# Side-chain swaps in a minibinder against the bleomycin resistance protein

The target was the bleomycin resistance protein of Staphylococcus aureus: MLQSIPALPVGDIKKSIGFYCDKLGFTLVHHEDGFAVLMCNEVRIHLWEASDEGWRSRSNDSPVCTGAESFIAGTASCRIEVEGIDELYQHIKPLGILHPNTSLKDQWWDERDFAVIDPDNNLISFFQQIKS

The starting design was a helical minibinder of 84 residues: SRKIREVVDELARAAEELIKNEESARQVAAILTRLEMQLKAARSLEEKLEIHRDHVIQVALVFPPEDQEQIHRAGKAAFEILKQ

Predicted structure:
Amino acid sequence: MLQSIPALPVGDIKKSIGFYCDKLGFTLVHHEDGFAVLMCNEVRIHLWEASDEGWRSRSNDSPVCTGAESFIAGTASCRIEVEGIDELYQHIKPLGILHPNTSLKDQWWDERDFAVIDPDNNLISFFQQIKS
Amino acid sequence: SRKIREVVDELARAAEELIKNEESARQVAAILTRLEMQLKAARSLEEKLEIHRDHVIQVALVFPPEDQEQIHRAGKAAFEILKQ
Repeated sequence: MLQSIPALPVGDIKKSIGFYCDKLGFTLVHHEDGFAVLMCNEVRIHLWEASDEGWRSRSNDSPVCTGAESFIAGTASCRIEVEGIDELYQHIKPLGILHPNTSLKDQWWDERDFAVIDPDNNLISFFQQIKS
Repeated sequence: SRKIREVVDELARAAEELIKNEESARQVAAILTRLEMQLKAARSLEEKLEIHRDHVIQVALVFPPEDQEQIHRAGKAAFEILKQ
């Protein structure tokens, strides 16, 4: 195994592309109806437009077999390792996207972290390893 | 296993002291249910420790910053249980 790619369910994919690109510095590398690929350095994330509840009732589709198939907006989280977390925090803080209960602090597991929420309330946690 | 239940219970006790409304209670319950399920499915100690860390972060964020220290203390104690 080489890497994993977070898949984040969103309600309005164009709005979310704007958020990740304009607020978090991602680059849009692929966009099609209901799906986008975003990159920042080695970090890759996928955005999936959440299906409305009506798709379960369509007679020509397989039934929902996993919670991931419903893909409810705002139900996902991921952690992103960064360098320069202090500078990132200072950049993000005035943008009004911090989780209301976050602060930039050193954790007992030797990471410095803080959290943001996207337009659908998916949780994005940024962290940097504390080397001693 | 009993160890996983102890880990979940440690966080639950700390969060229970801080819960002030039904919404926070529902948020914590959902997070701890996922934690227990994911810890049971994890195949290595490293996976379990990462799962635990992620869920401690999520539980702490339910509460104002001034209350989060209780969650982190419980998370650290539960982390040591999990390492046993």

The site on the target comprised strand residues Ser77, Arg79, Lys105, Gln107, Asp113, Ala115, Leu123 and Ser125, together with loop residues His99, Asn101, Thr102, Trp108 and Trp109. All structures were modelled, and all effects on binding were computed from them rather than measured. Each candidate was made from, and compared with, the best design so far, here called the parent sequence.

## 1. Glutamine 68 to serine

Swapping glutamine 68 to serine, in binder helix 4, left the ranking as poor as at the start. Neither design settled reliably on the target, so there were no contacts to compare.

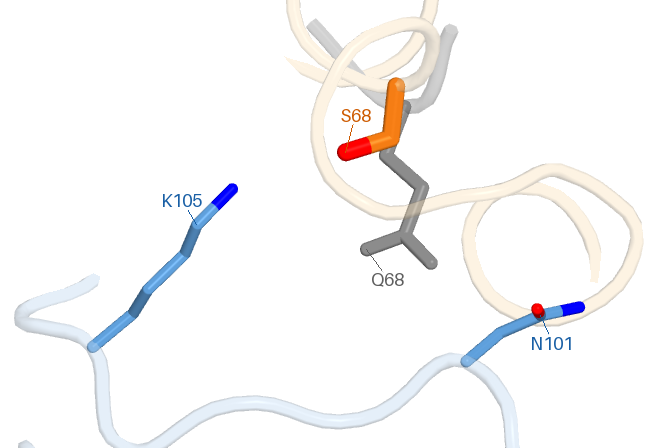
Glutamine 68 to serine near target Asn101 and Lys105, with the old side chain gray, the new one orange and target residues blue. Each close-up shows one of several predicted models, with close polar atoms joined by dashes; some don't hold up in repeat predictions, and the text doesn't count them.

## 2. Leucine 61 to isoleucine

Changing leucine 61 to isoleucine, in helix 3, ranked just as poorly. Moving the branch point of this hydrophobic side chain produced no dependable binding mode.

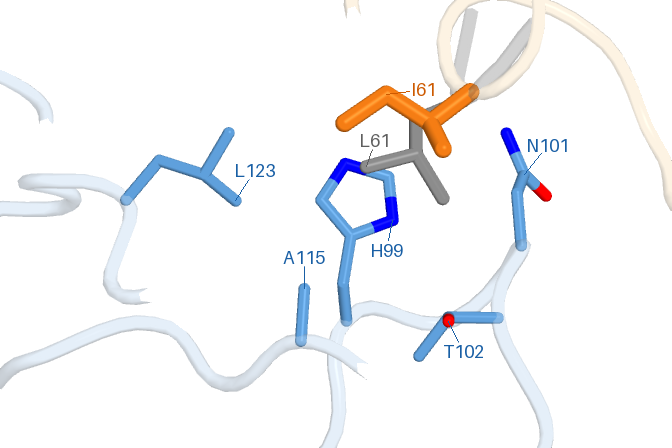
Leucine 61 to isoleucine, with target His99, Asn101, Thr102, Ala115 and Leu123.

## 3. Glutamine 58 to arginine

The swap of glutamine 58 to arginine left computed binding unchanged. With an added positive charge on helix 3, the binder's placement remained uncertain.

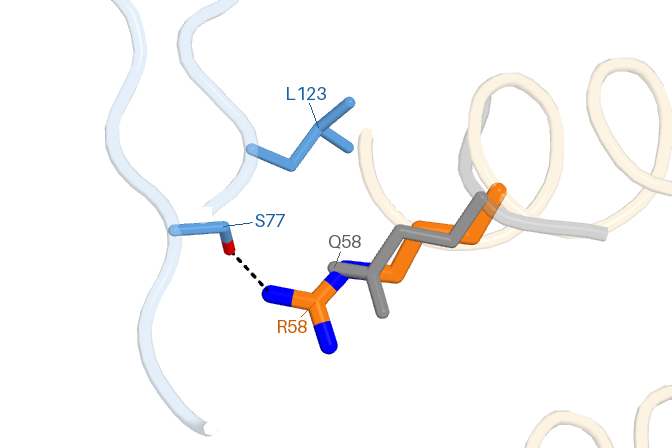
Glutamine 58 to arginine, with target Ser77 and Leu123.

## 4. Leucine 61 to phenylalanine

Taking leucine 61 to phenylalanine made no difference to the ranking. An aromatic ring did no more than isoleucine to establish a docking position.

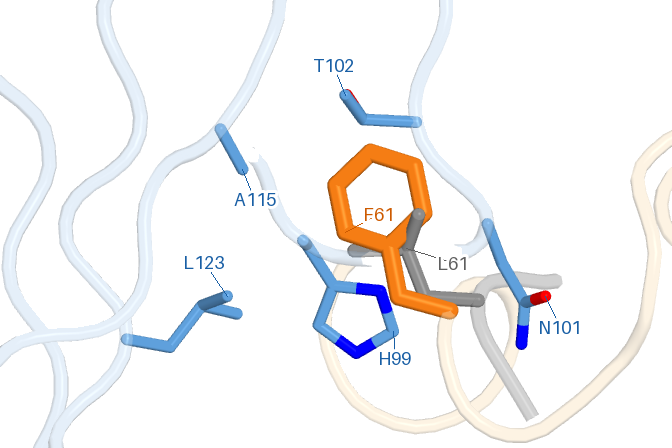
Leucine 61 to phenylalanine, with target His99, Asn101, Thr102, Ala115 and Leu123.

## 5. Leucine 18 to phenylalanine and serine 44 to aspartate

This candidate combined leucine 18 to phenylalanine, in helix 1, with serine 44 to aspartate, in a loop, and ranked equally poorly. The extra bulk and negative charge left the complex ill defined.

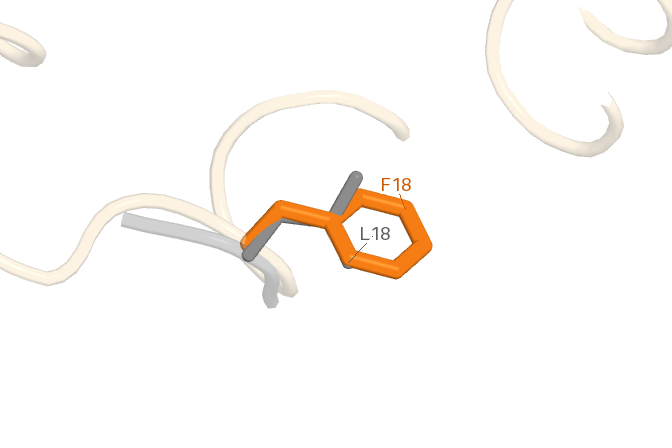
Leucine 18 to phenylalanine, with no target residue near enough to draw.

## 6. Phenylalanine 63 to glutamine

Computed binding stayed poor after the swap of phenylalanine 63 to glutamine. Making this loop residue polar yielded no reliable interface, and the starting design remained the parent sequence.

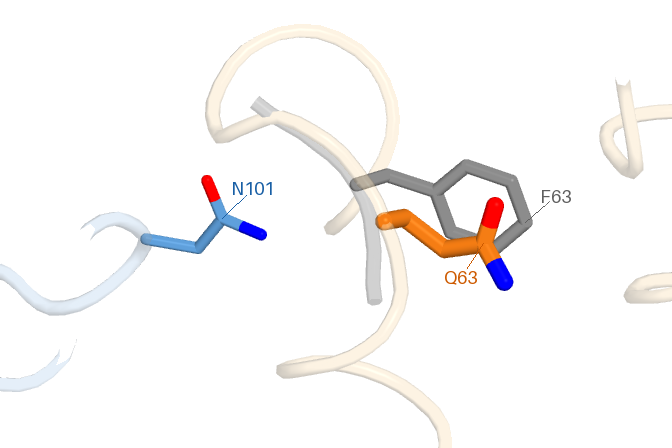
Phenylalanine 63 to glutamine, with target Asn101.

## 7. Histidine 72 to glutamine

The swap of histidine 72 to glutamine, in helix 4, ranked better and was carried forward. The binder now took up a definite position, with Gln72 hydrogen-bonding to target Gln107 and making a backbone hydrogen bond with target Trp108. A flexible amide that both donates and accepts hydrogen bonds may have suited this junction of strand and loop, although the parent sequence offered no trustworthy histidine contacts for comparison.

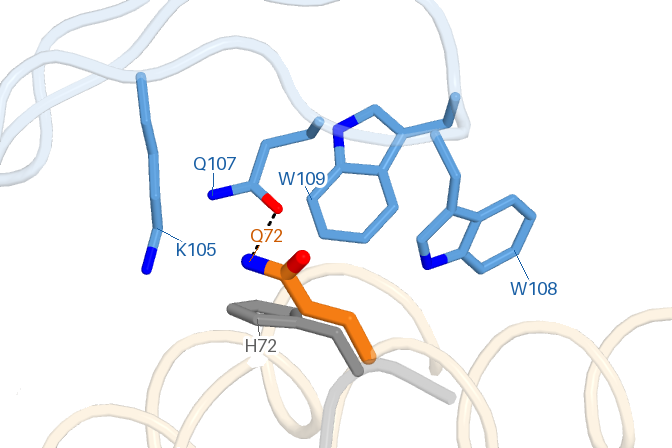
Histidine 72 to glutamine, with target Lys105, Gln107, Trp108 and Trp109.

## 8. Glutamine 68 to aspartate

Computed binding went down on changing glutamine 68 to aspartate. Binder Gln68 had hydrogen-bonded to target Lys105 and the backbone of target Asn101, whereas the candidate could not be placed reliably. Aspartate is shorter, negatively charged and unable to donate a side-chain hydrogen bond, any of which might have unsettled the interface.

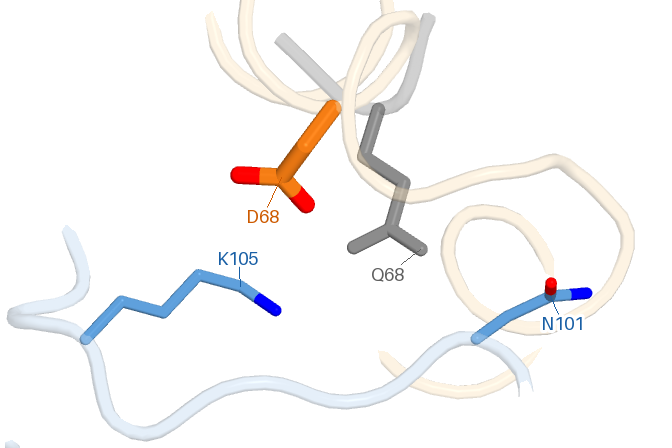
Glutamine 68 to aspartate, with target Asn101 and Lys105.

## 9. Phenylalanine 79 to glutamate

With the swap of phenylalanine 79 to glutamate, in helix 4, the candidate ranked far better and became the parent sequence. Phenylalanine had only rested against target Trp108; glutamate kept that packing and added a hydrogen bond. Its methylene groups can lie against an indole ring and its carboxylate can accept a hydrogen bond, which plausibly explained the gain.

Elsewhere, binder Val56 shifted from target Trp109 to Trp108, and binder Gln72 exchanged its backbone hydrogen bond with Trp108 for a bond to the backbone of target Asp106.

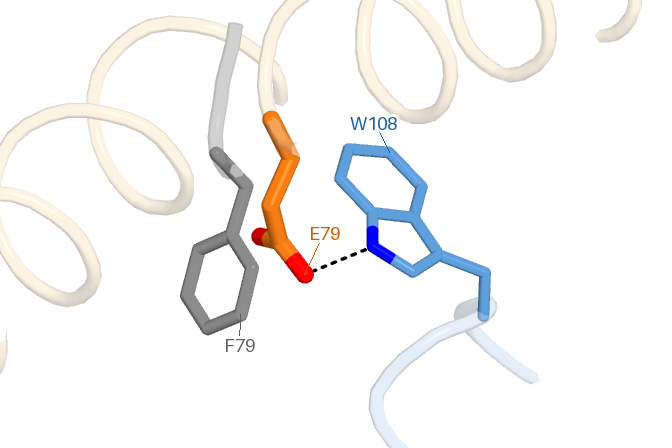
Phenylalanine 79 to glutamate, with target Trp108.

## 10. Glutamate 79 to tyrosine

Changing glutamate 79 to tyrosine ranked worse. Tyrosine still lay against target Trp108 but, despite its hydroxyl, made no hydrogen bond to it. Binder Val56 also left Trp108, and binder Arg53 came close to the like charge of target Arg79. At target Asn101, binder Val62 and Pro65 lost contact while Leu61 gained packing, and binder Arg34 reached target Thr75. The new contacts apparently did not offset the losses and the likely repulsion.

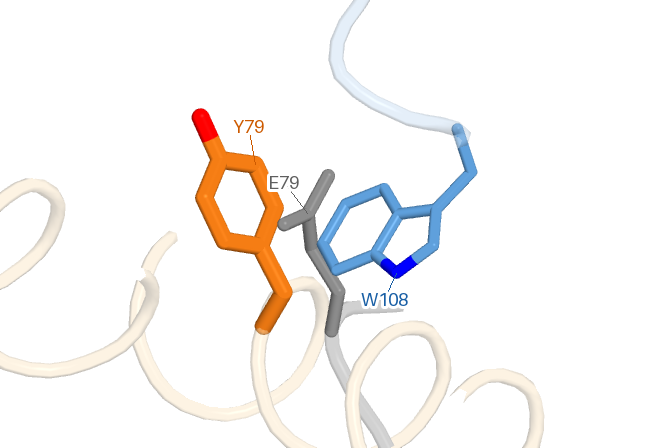
Glutamate 79 to tyrosine, with target Trp108.

## 11. Glutamine 68 to asparagine

Shortening glutamine 68 to asparagine left the ranking about the same, and glutamine was retained. Asparagine only grazed target Lys105, giving up the hydrogen bonds to that residue and to the backbone of target Asn101. Binder Phe63 also lost its backbone bond to Asn101, while binder Gln72 gained packing against target Trp108. The Gln68 bonds therefore seemed dispensable here, and the earlier result with aspartate may have reflected its charge or a more fragile parent sequence.

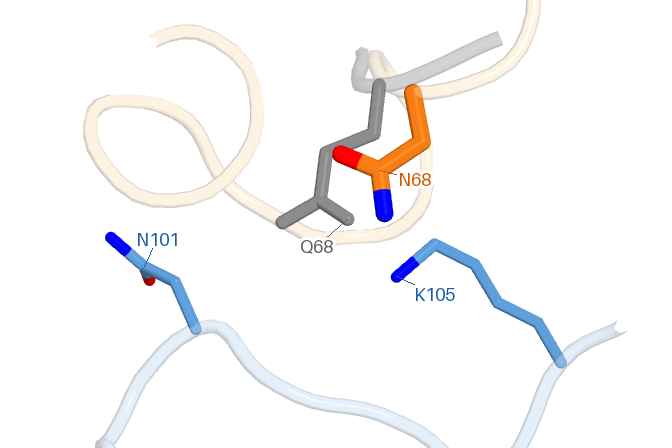
Glutamine 68 to asparagine, with target Asn101 and Lys105.

## 12. Glutamine 38 to lysine and isoleucine 71 to leucine

When glutamine 38 to lysine, in helix 2, was paired with isoleucine 71 to leucine, in helix 4, computed binding went up, and both swaps were kept. Neither position touched the target consistently, before or after. Binder Gln72 gained packing against target Trp108 and lost its bond to the backbone of target Asp106. These contacts did not clearly explain the improvement, which could not be assigned to either swap alone.

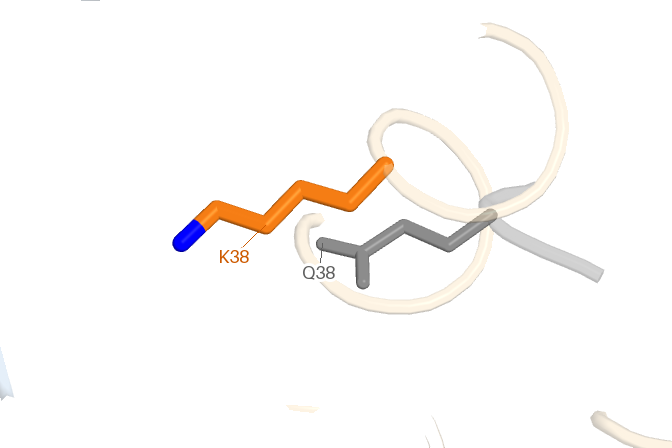
Glutamine 38 to lysine, with no target residue near enough to draw.

## 13. Valine 62 to lysine and glutamate 79 to valine

Together, valine 62 to lysine, in helix 3, and glutamate 79 to valine ranked far worse. In the parent sequence, Val62 had made a backbone hydrogen bond with target Asn101, and Glu79 had packed against and bonded to target Trp108. The candidate had no dependable binding mode. Valine cannot replace the carboxylate's hydrogen bond, but the long, charged lysine could also have been responsible.

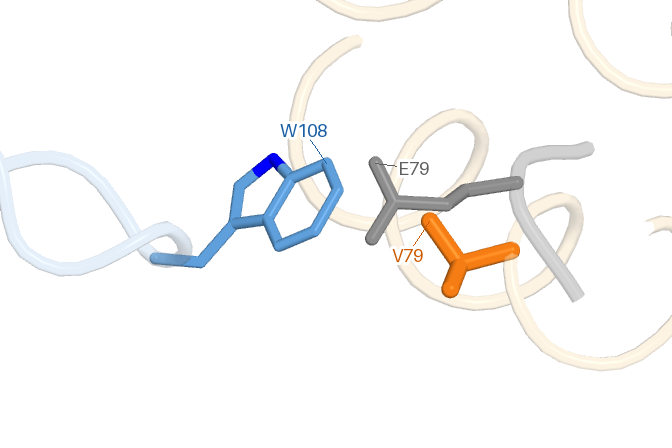
Glutamate 79 to valine, with target Trp108.

## 14. Isoleucine 57 to glutamine

The swap of isoleucine 57 to glutamine, in helix 3, sent computed binding down. Glutamine preserved the packing against target Trp109 and added a hydrogen bond to target Asp113, while binder Gln72 regained its bond to the backbone of target Asp106. However, binder Asp54 no longer packed against target Arg79, and binder Val62 lost its backbone bond with target Asn101. A hydrophobic side chain probably suited the tryptophan better, since new hydrogen bonds need not repay the cost of stripping water from an amide.

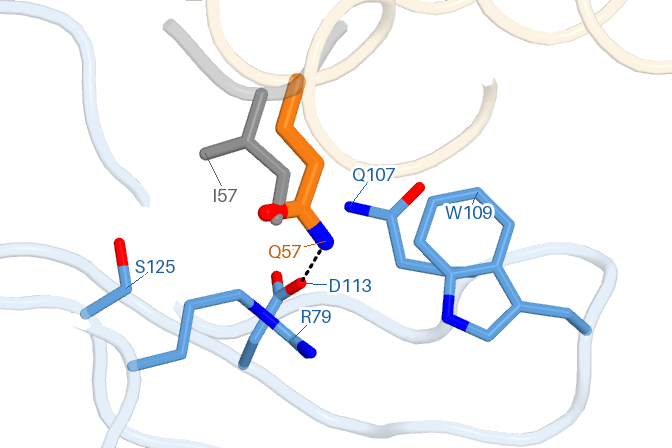
Isoleucine 57 to glutamine, with target Arg79, Gln107, Trp109, Asp113 and Ser125.

## 15. Arginine 53 to tryptophan

Changing arginine 53 to tryptophan, also in helix 3, ranked far worse. Arginine had lain against target Trp109, and after the swap the binder's position became uncertain. A broad, rigid indole may not have fitted where the slender, flexible arginine had.

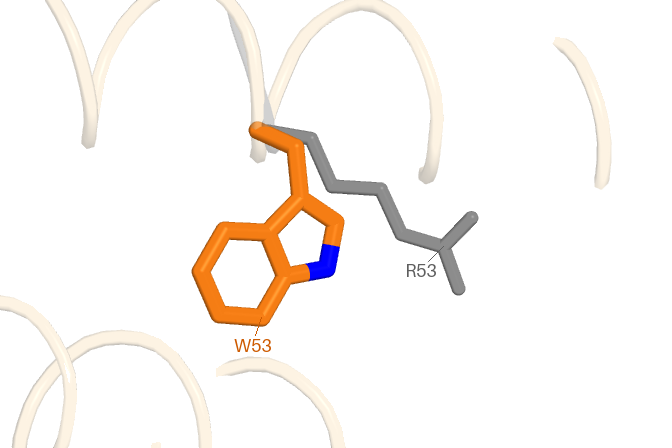
Arginine 53 to tryptophan, with the old binder laid onto the new pose and no target residue near enough to draw.

## 16. Glutamine 72 to histidine

Reverting glutamine 72 to histidine left computed binding about level, and the parent sequence kept glutamine. Histidine lost the hydrogen bond to target Gln107, but stayed against target Trp108 and added packing with target Lys105. The advantage of glutamine in candidate 7 thus appeared to depend on context, perhaps because the swaps adopted since then supported the interface without it.

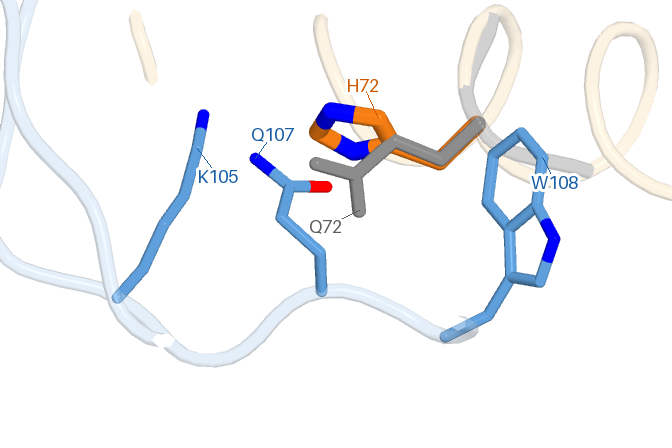
Glutamine 72 to histidine, with target Lys105, Gln107 and Trp108.

## 17. Glutamate 79 to tyrosine, alongside Lys38 and Leu71

Applied to the newer parent sequence, glutamate 79 to tyrosine again ranked worse. As before, tyrosine packed against target Trp108 without a hydrogen bond, binder Val56 left that tryptophan, and binder Arg53 approached target Arg79. Binder Asp54 also lost its packing with Arg79. A new salt bridge from binder Glu50 to that arginine, and packing of binder Met37 against target Thr66, seemed insufficient to compensate.

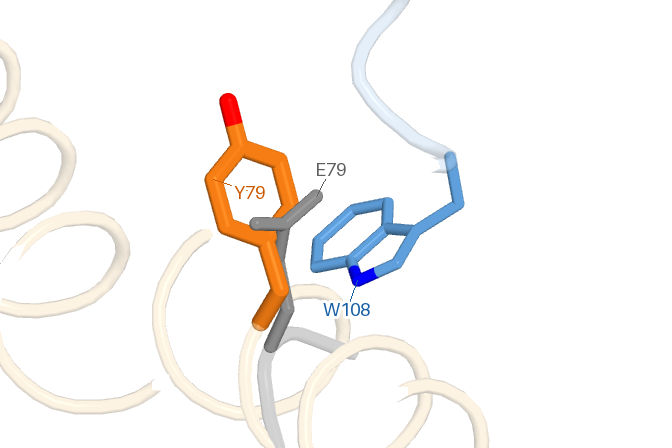
Glutamate 79 to tyrosine, beside target Trp108.

## 18. Lysine 38 to glutamine and glutamate 79 to phenylalanine

Computed binding went down sharply on reverting both lysine 38 to glutamine and glutamate 79 to phenylalanine. Position 38 still made no lasting target contact, and phenylalanine kept the packing against target Trp108 but lost the hydrogen bond. Binder Val56 and Gln72 ceased packing against Trp108 as binder His52 began to. At target Arg79, binder Asp54 traded packing for a salt bridge, and binder Arg53 brought a like charge close. Candidate 9 suggested that position 79 accounted for much of the fall, although a share for position 38 could not be excluded.

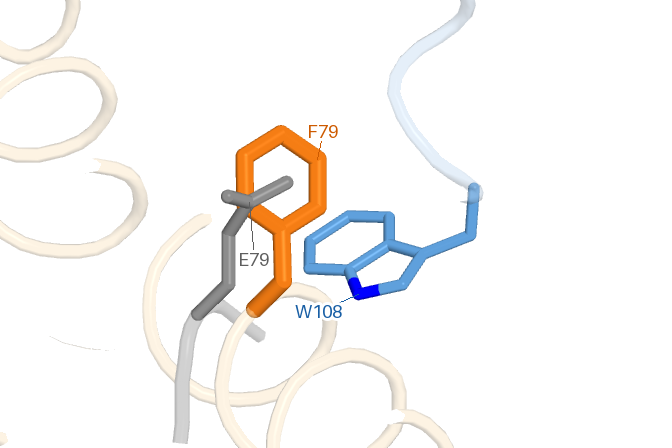
Glutamate 79 to phenylalanine, with target Trp108.

## The final design and the target's preferences

The best design overall was candidate 12: SRKIREVVDELARAAEELIKNEESARQVAAILTRLEMKLKAARSLEEKLEIHRDHVIQVALVFPPEDQEQLQRAGKAAEEILKQ

It carried glutamine 38 to lysine, isoleucine 71 to leucine, histidine 72 to glutamine and phenylalanine 79 to glutamate. It ranked far better than the start, and its interface was predicted with moderate confidence.

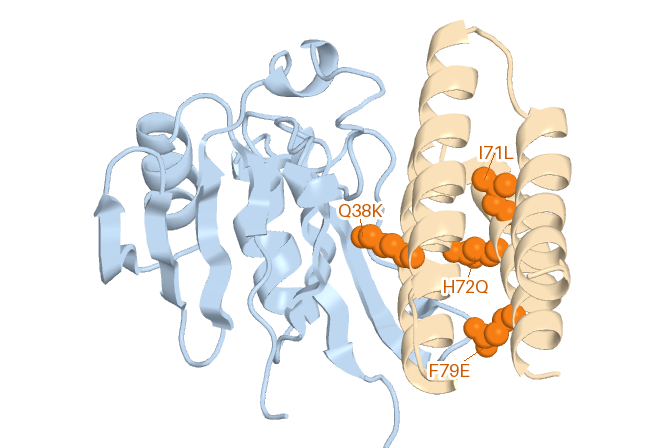
The whole final complex, with the target pale blue, the binder pale orange and side chains that differ from the start as orange spheres.

The predictions favored a binder that engaged the target's adjacent tryptophans with helices 3 and 4. Target Trp108 was met by binder Val56, Gln72, Lys76 and Glu79, and the clearest preference was for glutamate at position 79, which both packed and hydrogen-bonded. Against target Trp109, the predictions favored flexible arginine at binder position 53 and hydrophobic isoleucine at 57, with binder Asp54 resting on target Arg79.

Another patch centered on target Asn101, which made backbone hydrogen bonds with binder Leu61, Val62 and Phe63 and packed against binder Pro65. Leu61 also lay against target His99, Asn101, Thr102 and Leu123. Side-chain preferences here remained open, since positions 61 and 63 were varied only before a reliable interface existed, and 62 only in a pair.

In the established interface, binder position 68 tolerated either neutral amide, and position 72 either glutamine or histidine. The predictions disfavored phenylalanine or tyrosine at 79, tryptophan at 53, glutamine at 57 and aspartate at 68, as well as lysine at 62 combined with valine at 79.